Researcher: The target is a cyanobacterial (2Fe-2S) ferredoxin domain-containing protein: MGCSNKIIVCTRGKSCKKKDSPKVFKRLKKLIEESELENVFKVSSSDCFGLCKHGPVVRLKPDGLSYGGVNKDDCGEILSRHAKRRKPIKRLLLKKAR

The starting binder is a nanobody: QVQLQESGGGLVQPGGSLRLSCTASESDSLIGSMGWYRQISGKERELVARIYLYKVREDYSDSVKGRFTITRDNTKNTVYLQMNSLKRGDTAVYYCNAQVIRGDSLEDIWGQGTQVTVSS

Where do they meet?

Modeller: All structures and binding effects here are computed, not measured. Numbering runs sequentially along each chain, without an antibody scheme. The binder's CDR1 loop meets target Leu37, Ser80, Ala83, Lys84 and Arg86. CDR2 faces the target loop around Glu36, while CDR3 lies against the helices carrying Arg27, Leu31, Lys72 and Gly76. The starting design is our reference.

Researcher: Take binder serine 27 to glutamine, tyrosine 54 to phenylalanine and aspartate 104 to leucine. Ser27 has a backbone hydrogen bond to target Lys84, and Tyr54 rests against target Leu37 and Val40. Asp104 touches target Arg27 and forms a salt bridge with Lys72. How does this variant bind?

Modeller: Far more weakly than the reference, by prediction. No reliable pose emerges. Leucine cannot keep the salt bridge, which may matter, but the substitutions cannot be judged separately.

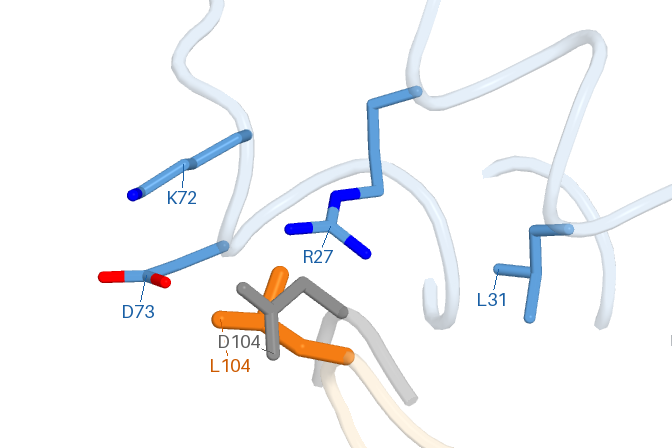
Aspartate 104 to leucine, with the old side chain gray, the new one orange, and target Arg27, Leu31, Lys72 and Asp73 blue. Throughout, dashed lines are the polar contacts of just the one model drawn; the text goes by what most predictions agree on, which may be fewer bonds.

Researcher: Binder Leu30 nestles among target Leu37, Ser80, Ala83 and Lys84. Arg57 pairs with target Glu36, and Gly103 hydrogen-bonds to target Gly76, backbone to backbone. Do leucine 30 to glycine, arginine 57 to isoleucine and glycine 103 to threonine make the binder stickier?

Modeller: No, it is predicted to be much less sticky, and its placement is uncertain. Lost hydrophobic packing, a lost charge pair or crowding at the close backbone contact could each contribute.

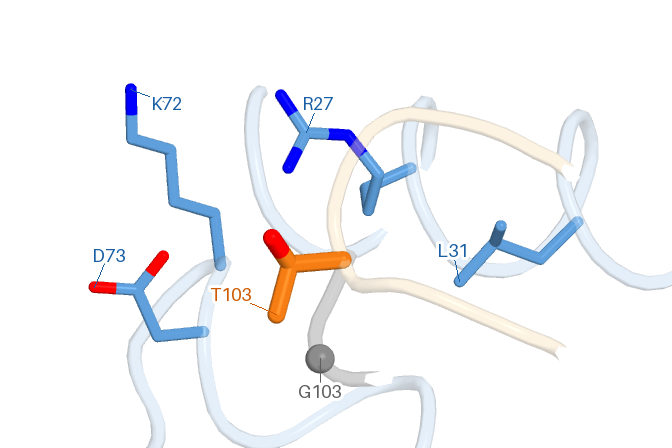
Glycine 103 to threonine, with target Arg27, Leu31, Lys72 and Asp73.

Researcher: Does leucine 30 to threonine alone, at that same patch between target Leu37 and Lys84, enhance affinity?

Modeller: No, computed affinity is greatly diminished, with no dependable pose. Threonine is shorter and more polar, so I infer that this patch needs the reach and nonpolar surface leucine supplies.

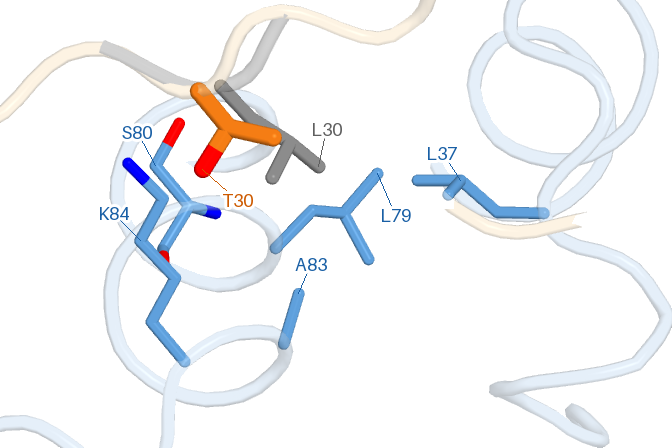
Leucine 30 to threonine, among target Leu37, Leu79, Ser80, Ala83 and Lys84.

Researcher: In CDR3, Ser105 only grazes target Leu31. Is serine 105 to aspartate better, worse or a tie?

Modeller: Far worse in the prediction, without a trustworthy pose. Such a faint original contact doesn't explain that. Another negative charge beside binder Asp104 might unsettle the loop, but that is a guess.

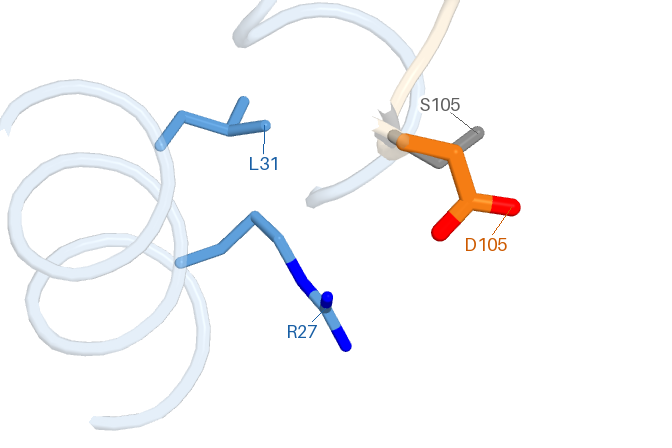
Serine 105 to aspartate, with target Arg27 and Leu31.

Researcher: Consider serine 27 to tryptophan, aspartate 28 to asparagine and isoleucine 101 to asparagine. Binder Ser27 bonds to target Lys84, Asp28 pairs with target Arg86, and Ile101 lies against target Leu31, Ser35 and Gly76. How does binding compare?

Modeller: It is expected to be much weaker than the reference's, and the new contacts are unclear. A polar amide replacing isoleucine's hydrocarbon against the helices is a plausible cause, though this variant doesn't isolate it.

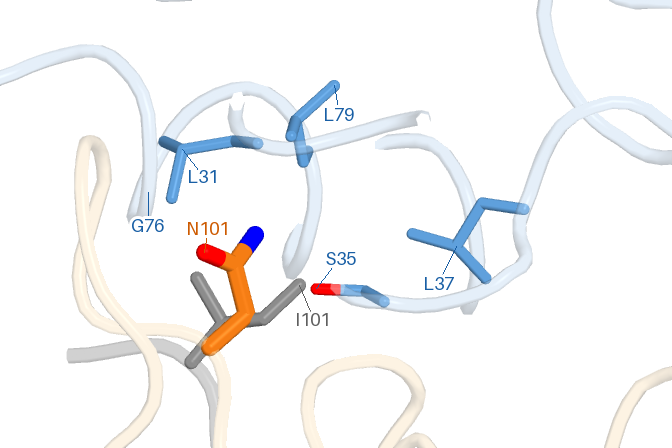
Isoleucine 101 to asparagine, overlaid on the reference pose, with target Leu31, Ser35, Leu37, Gly76 and Leu79.

Researcher: Is the binder stickier with aspartate 28 to glutamine, tyrosine 52 to tryptophan and tyrosine 54 to tryptophan? Asp28 has that bridge to target Arg86, while in CDR2, Tyr52 touches target Glu36 and Tyr54 covers target Leu37 and Val40.

Modeller: No, about equally sticky as modelled, so the reference stays. Both tryptophans keep the tyrosines' partners, and Trp54 also reaches target Ala83. Gln28 trades the bridge for a backbone hydrogen bond to target Ser80, and binder Asp104 loses its backbone bond to target Arg27. Gains and losses may cancel.

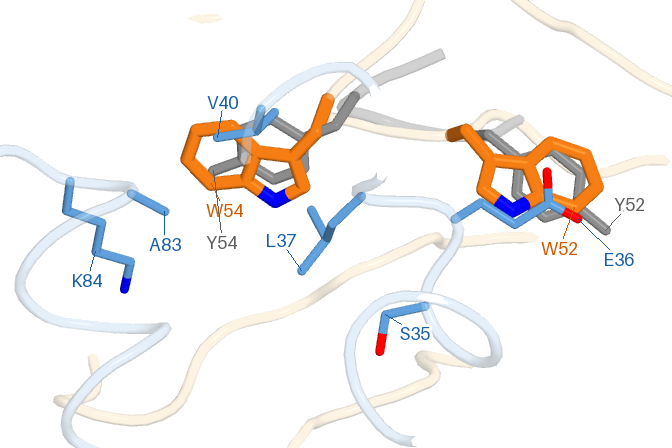
Tyrosines 52 and 54 to tryptophan, with target Glu36, Leu37, Val40 and Ala83.

Researcher: Now tyrosine 54 to phenylalanine, aspartate 104 to lysine and serine 105 to glutamate. The originals meet target Leu37 and Val40, Arg27 and Lys72, and, faintly, Leu31, respectively. Is affinity enhanced?

Modeller: No, predicted affinity is diminished, and the pose is unresolved. Lysine could be repelled by target Arg27 and Lys72, despite the nearby Asp73, but the other substitutions may share the blame.

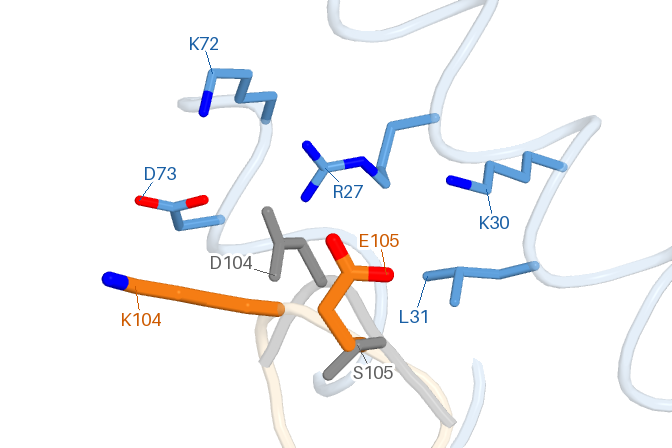
Aspartate 104 to lysine and serine 105 to glutamate, with target Arg27, Lys30, Leu31, Lys72 and Asp73.

Researcher: How would you tag serine 105 to threonine, at that glancing contact with target Leu31: better, worse or tie?

Modeller: A predicted tie, so it isn't kept. Thr105 still just brushes Leu31, and binder Asp104 gains a salt bridge to target Arg27 without evident benefit. A small, neutral hydroxyl side chain seems tolerated.

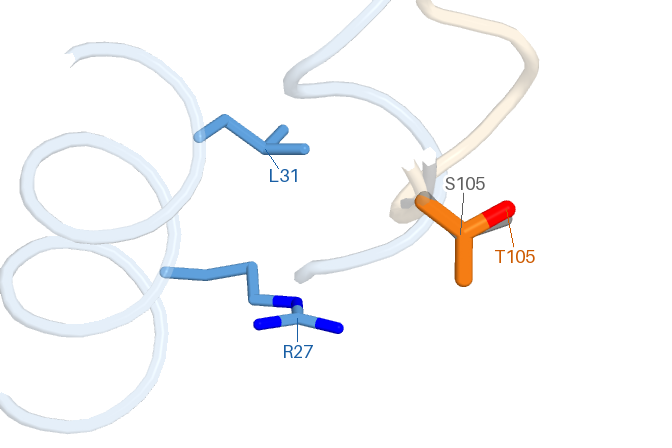
Serine 105 to threonine, with target Arg27 and Leu31.

Researcher: How does the variant with serine 27 to threonine, glycine 32 to arginine and serine 105 to glutamate bind? Ser27 bonds to target Lys84, while Gly32 and Ser105 scarcely reach target Ser35 and Leu31, respectively.

Modeller: Far more weakly than the reference, the prediction says, with no convincing placement. Arginine may be too bulky for glycine's spot, and an acid at 105 is also suspect, given the result with aspartate.

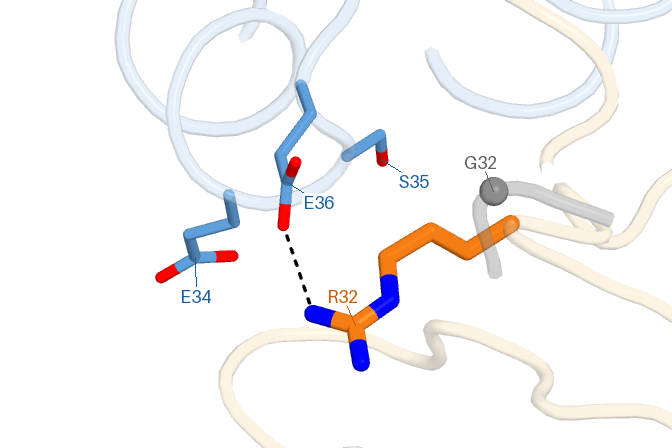
Glycine 32 to arginine, with target Glu34, Ser35 and Glu36.

Researcher: Does aspartate 28 to asparagine alone, at the salt bridge with target Arg86, make the binder stickier?

Modeller: No, its computed stickiness is about equal, and the reference stands. Asn28 hydrogen-bonds to target Arg86 and adds a backbone bond to Ser80. Neutral polar contacts can apparently stand in for the charge pair.

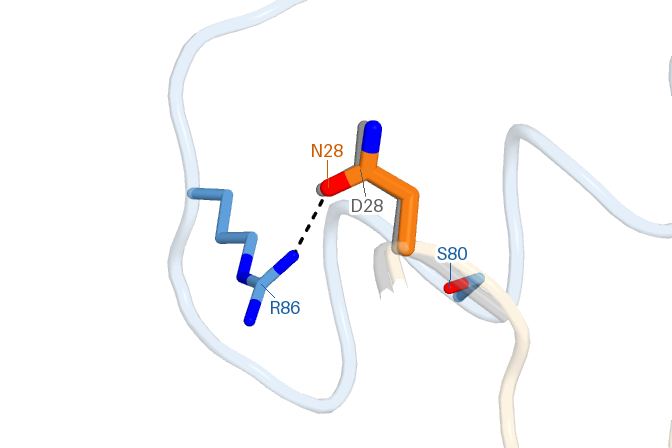
Aspartate 28 to asparagine, with target Ser80 and Arg86.

Researcher: In CDR1, Gly32 hardly meets target Ser35. Does glycine 32 to threonine enhance affinity?

Modeller: Yes, predicted affinity is enhanced, and this becomes the reference. Thr32 sits against target Ser35, and binder Ile101 gains contact with target Leu79. A compact side chain probably fills space that glycine leaves empty.

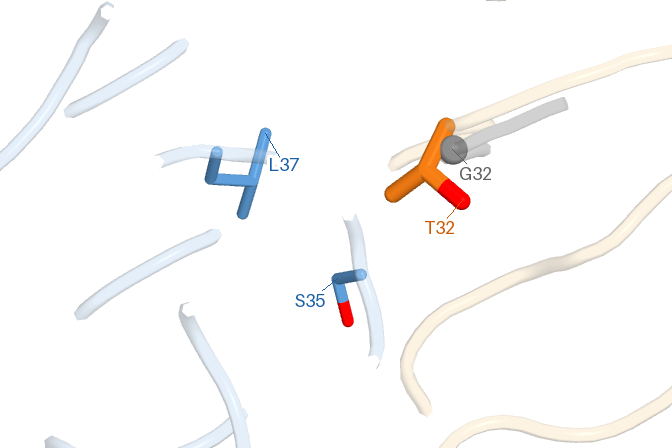
Glycine 32 to threonine, with target Ser35 and Leu37.

Researcher: On that reference, binder Ser29 has a backbone hydrogen bond to target Lys84, Lys55 pairs with target Glu36 and Glu38, and Asp104 still meets target Arg27 and Lys72. Better, worse or tie for serine 29 to tryptophan, lysine 55 to tyrosine and aspartate 104 to glutamate?

Modeller: Much worse as computed, with no pose firm enough to read. Tyrosine removes a positive charge facing an acidic loop, though tryptophan's bulk or glutamate's extra length could also hurt.

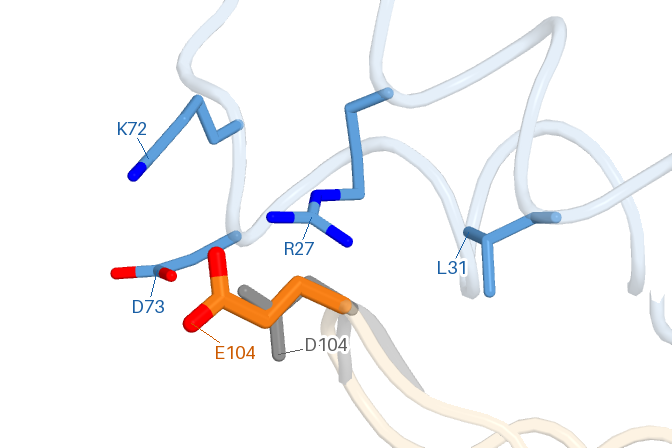
Aspartate 104 to glutamate, with target Arg27, Leu31, Lys72 and Asp73.

Researcher: Binder Asp28 still pairs with target Arg86. How does the aspartate 28 to glutamate variant bind?

Modeller: About as the reference does, by prediction, so aspartate stays. Glu28 keeps the salt bridge, suggesting that the flexible arginine accommodates either length of acid.

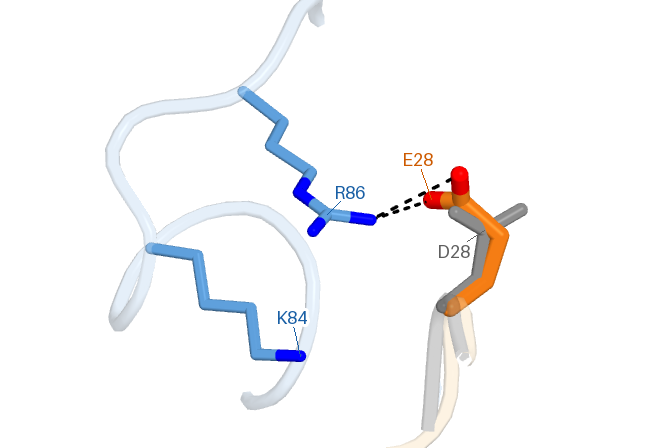
Aspartate 28 to glutamate, with target Lys84 and Arg86.

Researcher: Take serine 29 to glutamate, tyrosine 54 to isoleucine and aspartate 108 to histidine. Ser29 bonds to target Lys84, Tyr54 covers target Leu37 and Val40, and Asp108 in CDR3 has no lasting target contact. Is affinity enhanced?

Modeller: Yes, modelled affinity is enhanced, and all three join Thr32 in the new reference. Glu29 keeps the backbone bond, Ile54 presses against target Glu36 and Leu37, and His108 finds no steady partner. Binder Glu26 gains a salt bridge to target Arg86, and Asp28 now packs and pairs with target Arg81. Meanwhile, binder Leu30 loses target Ala83, Tyr52 loses target Glu36, and Lys55 loses its bridge to that glutamate. The binder may settle toward the target's basic patch, but no single substitution can take the credit.

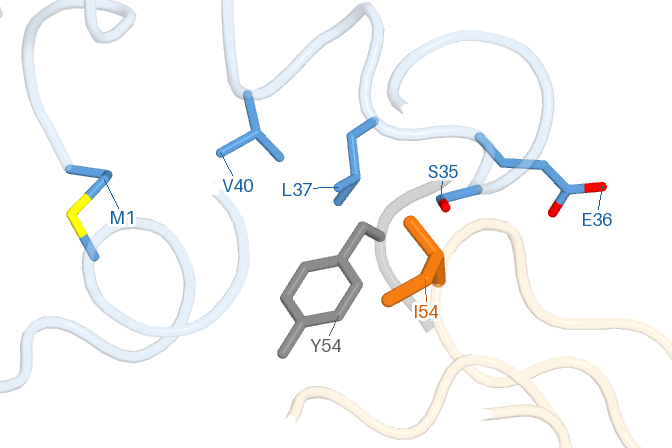
Tyrosine 54 to isoleucine, with target Ser35, Glu36, Leu37 and Val40.

Researcher: Binder Lys55 now leans on target Glu36 and pairs with Glu38. Does lysine 55 to arginine make it stickier?

Modeller: No, it is expected to be about equally sticky, so lysine stays. Arg55 only skims target Glu36 and lacks the Glu38 bridge, suggesting that this particular pairing is dispensable.

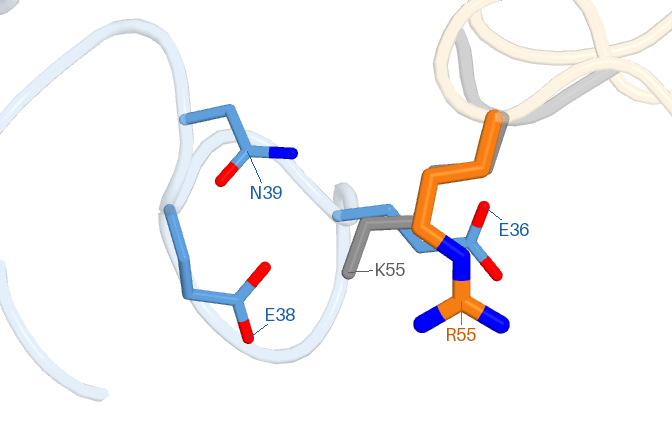
Lysine 55 to arginine, with target Glu36, Glu38 and Asn39.

Researcher: Binder Ile54 rests on target Glu36 and Leu37. Is isoleucine 54 to threonine better, worse or a tie?

Modeller: Far worse, by prediction. Thr54 still touches target Leu37, hydrogen-bonds to Glu36's backbone and makes a backbone bond to Asn39. Binder Leu30, Tyr52 and Lys55 regain their earlier contacts, but Asp28 loses target Arg81 and Lys55 loses target Glu38. The new hydrogen bonds apparently don't repay the reduced hydrophobic surface and rearranged interface.

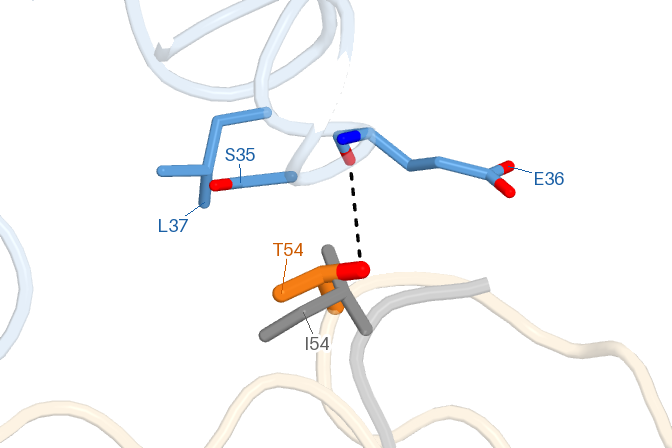
Isoleucine 54 to threonine, with target Ser35, Glu36 and Leu37.

Researcher: Which design is best overall?

Modeller: The one combining serine 29 to glutamate, glycine 32 to threonine, tyrosine 54 to isoleucine and aspartate 108 to histidine. It is predicted to bind far better than the start, with moderate confidence in its interface. Its sequence is: QVQLQESGGGLVQPGGSLRLSCTASESDELITSMGWYRQISGKERELVARIYLIKVREDYSDSVKGRFTITRDNTKNTVYLQMNSLKRGDTAVYYCNAQVIRGDSLEHIWGQGTQVTVSS

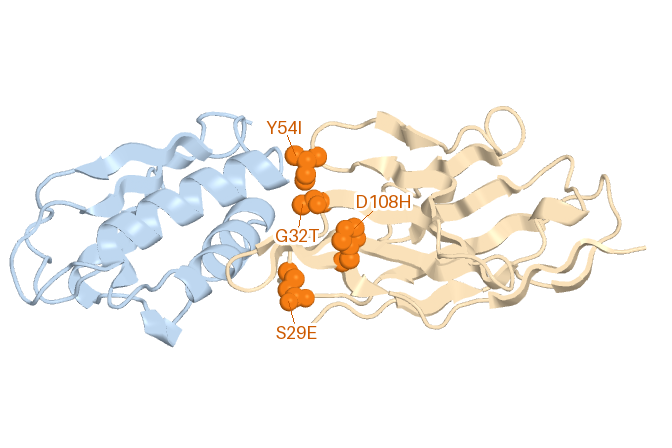
The final complex, with the target pale blue, the binder pale orange and the changed side chains as orange spheres.

Researcher: What does this target want from a binder?

Modeller: The predictions favor hydrophobic packing around target Leu37, with leucine at binder position 30 and a substantial nonpolar side chain such as isoleucine at 54, plus a compact threonine at 32 against target Ser35. Binder Ile101, Gly103 and Asp104 hold CDR3 against the helices, although none is varied alone.

Around that core, they favor an acidic CDR1 facing target Arg81 and Arg86, and basic residues at binder 55 and 57 facing target Glu36 and Glu38. Individual salt bridges seem negotiable, since 28 tolerates asparagine and 55 tolerates arginine. They most clearly disfavor threonine at 30 or 54 and aspartate at 105, where a small, neutral side chain fares better.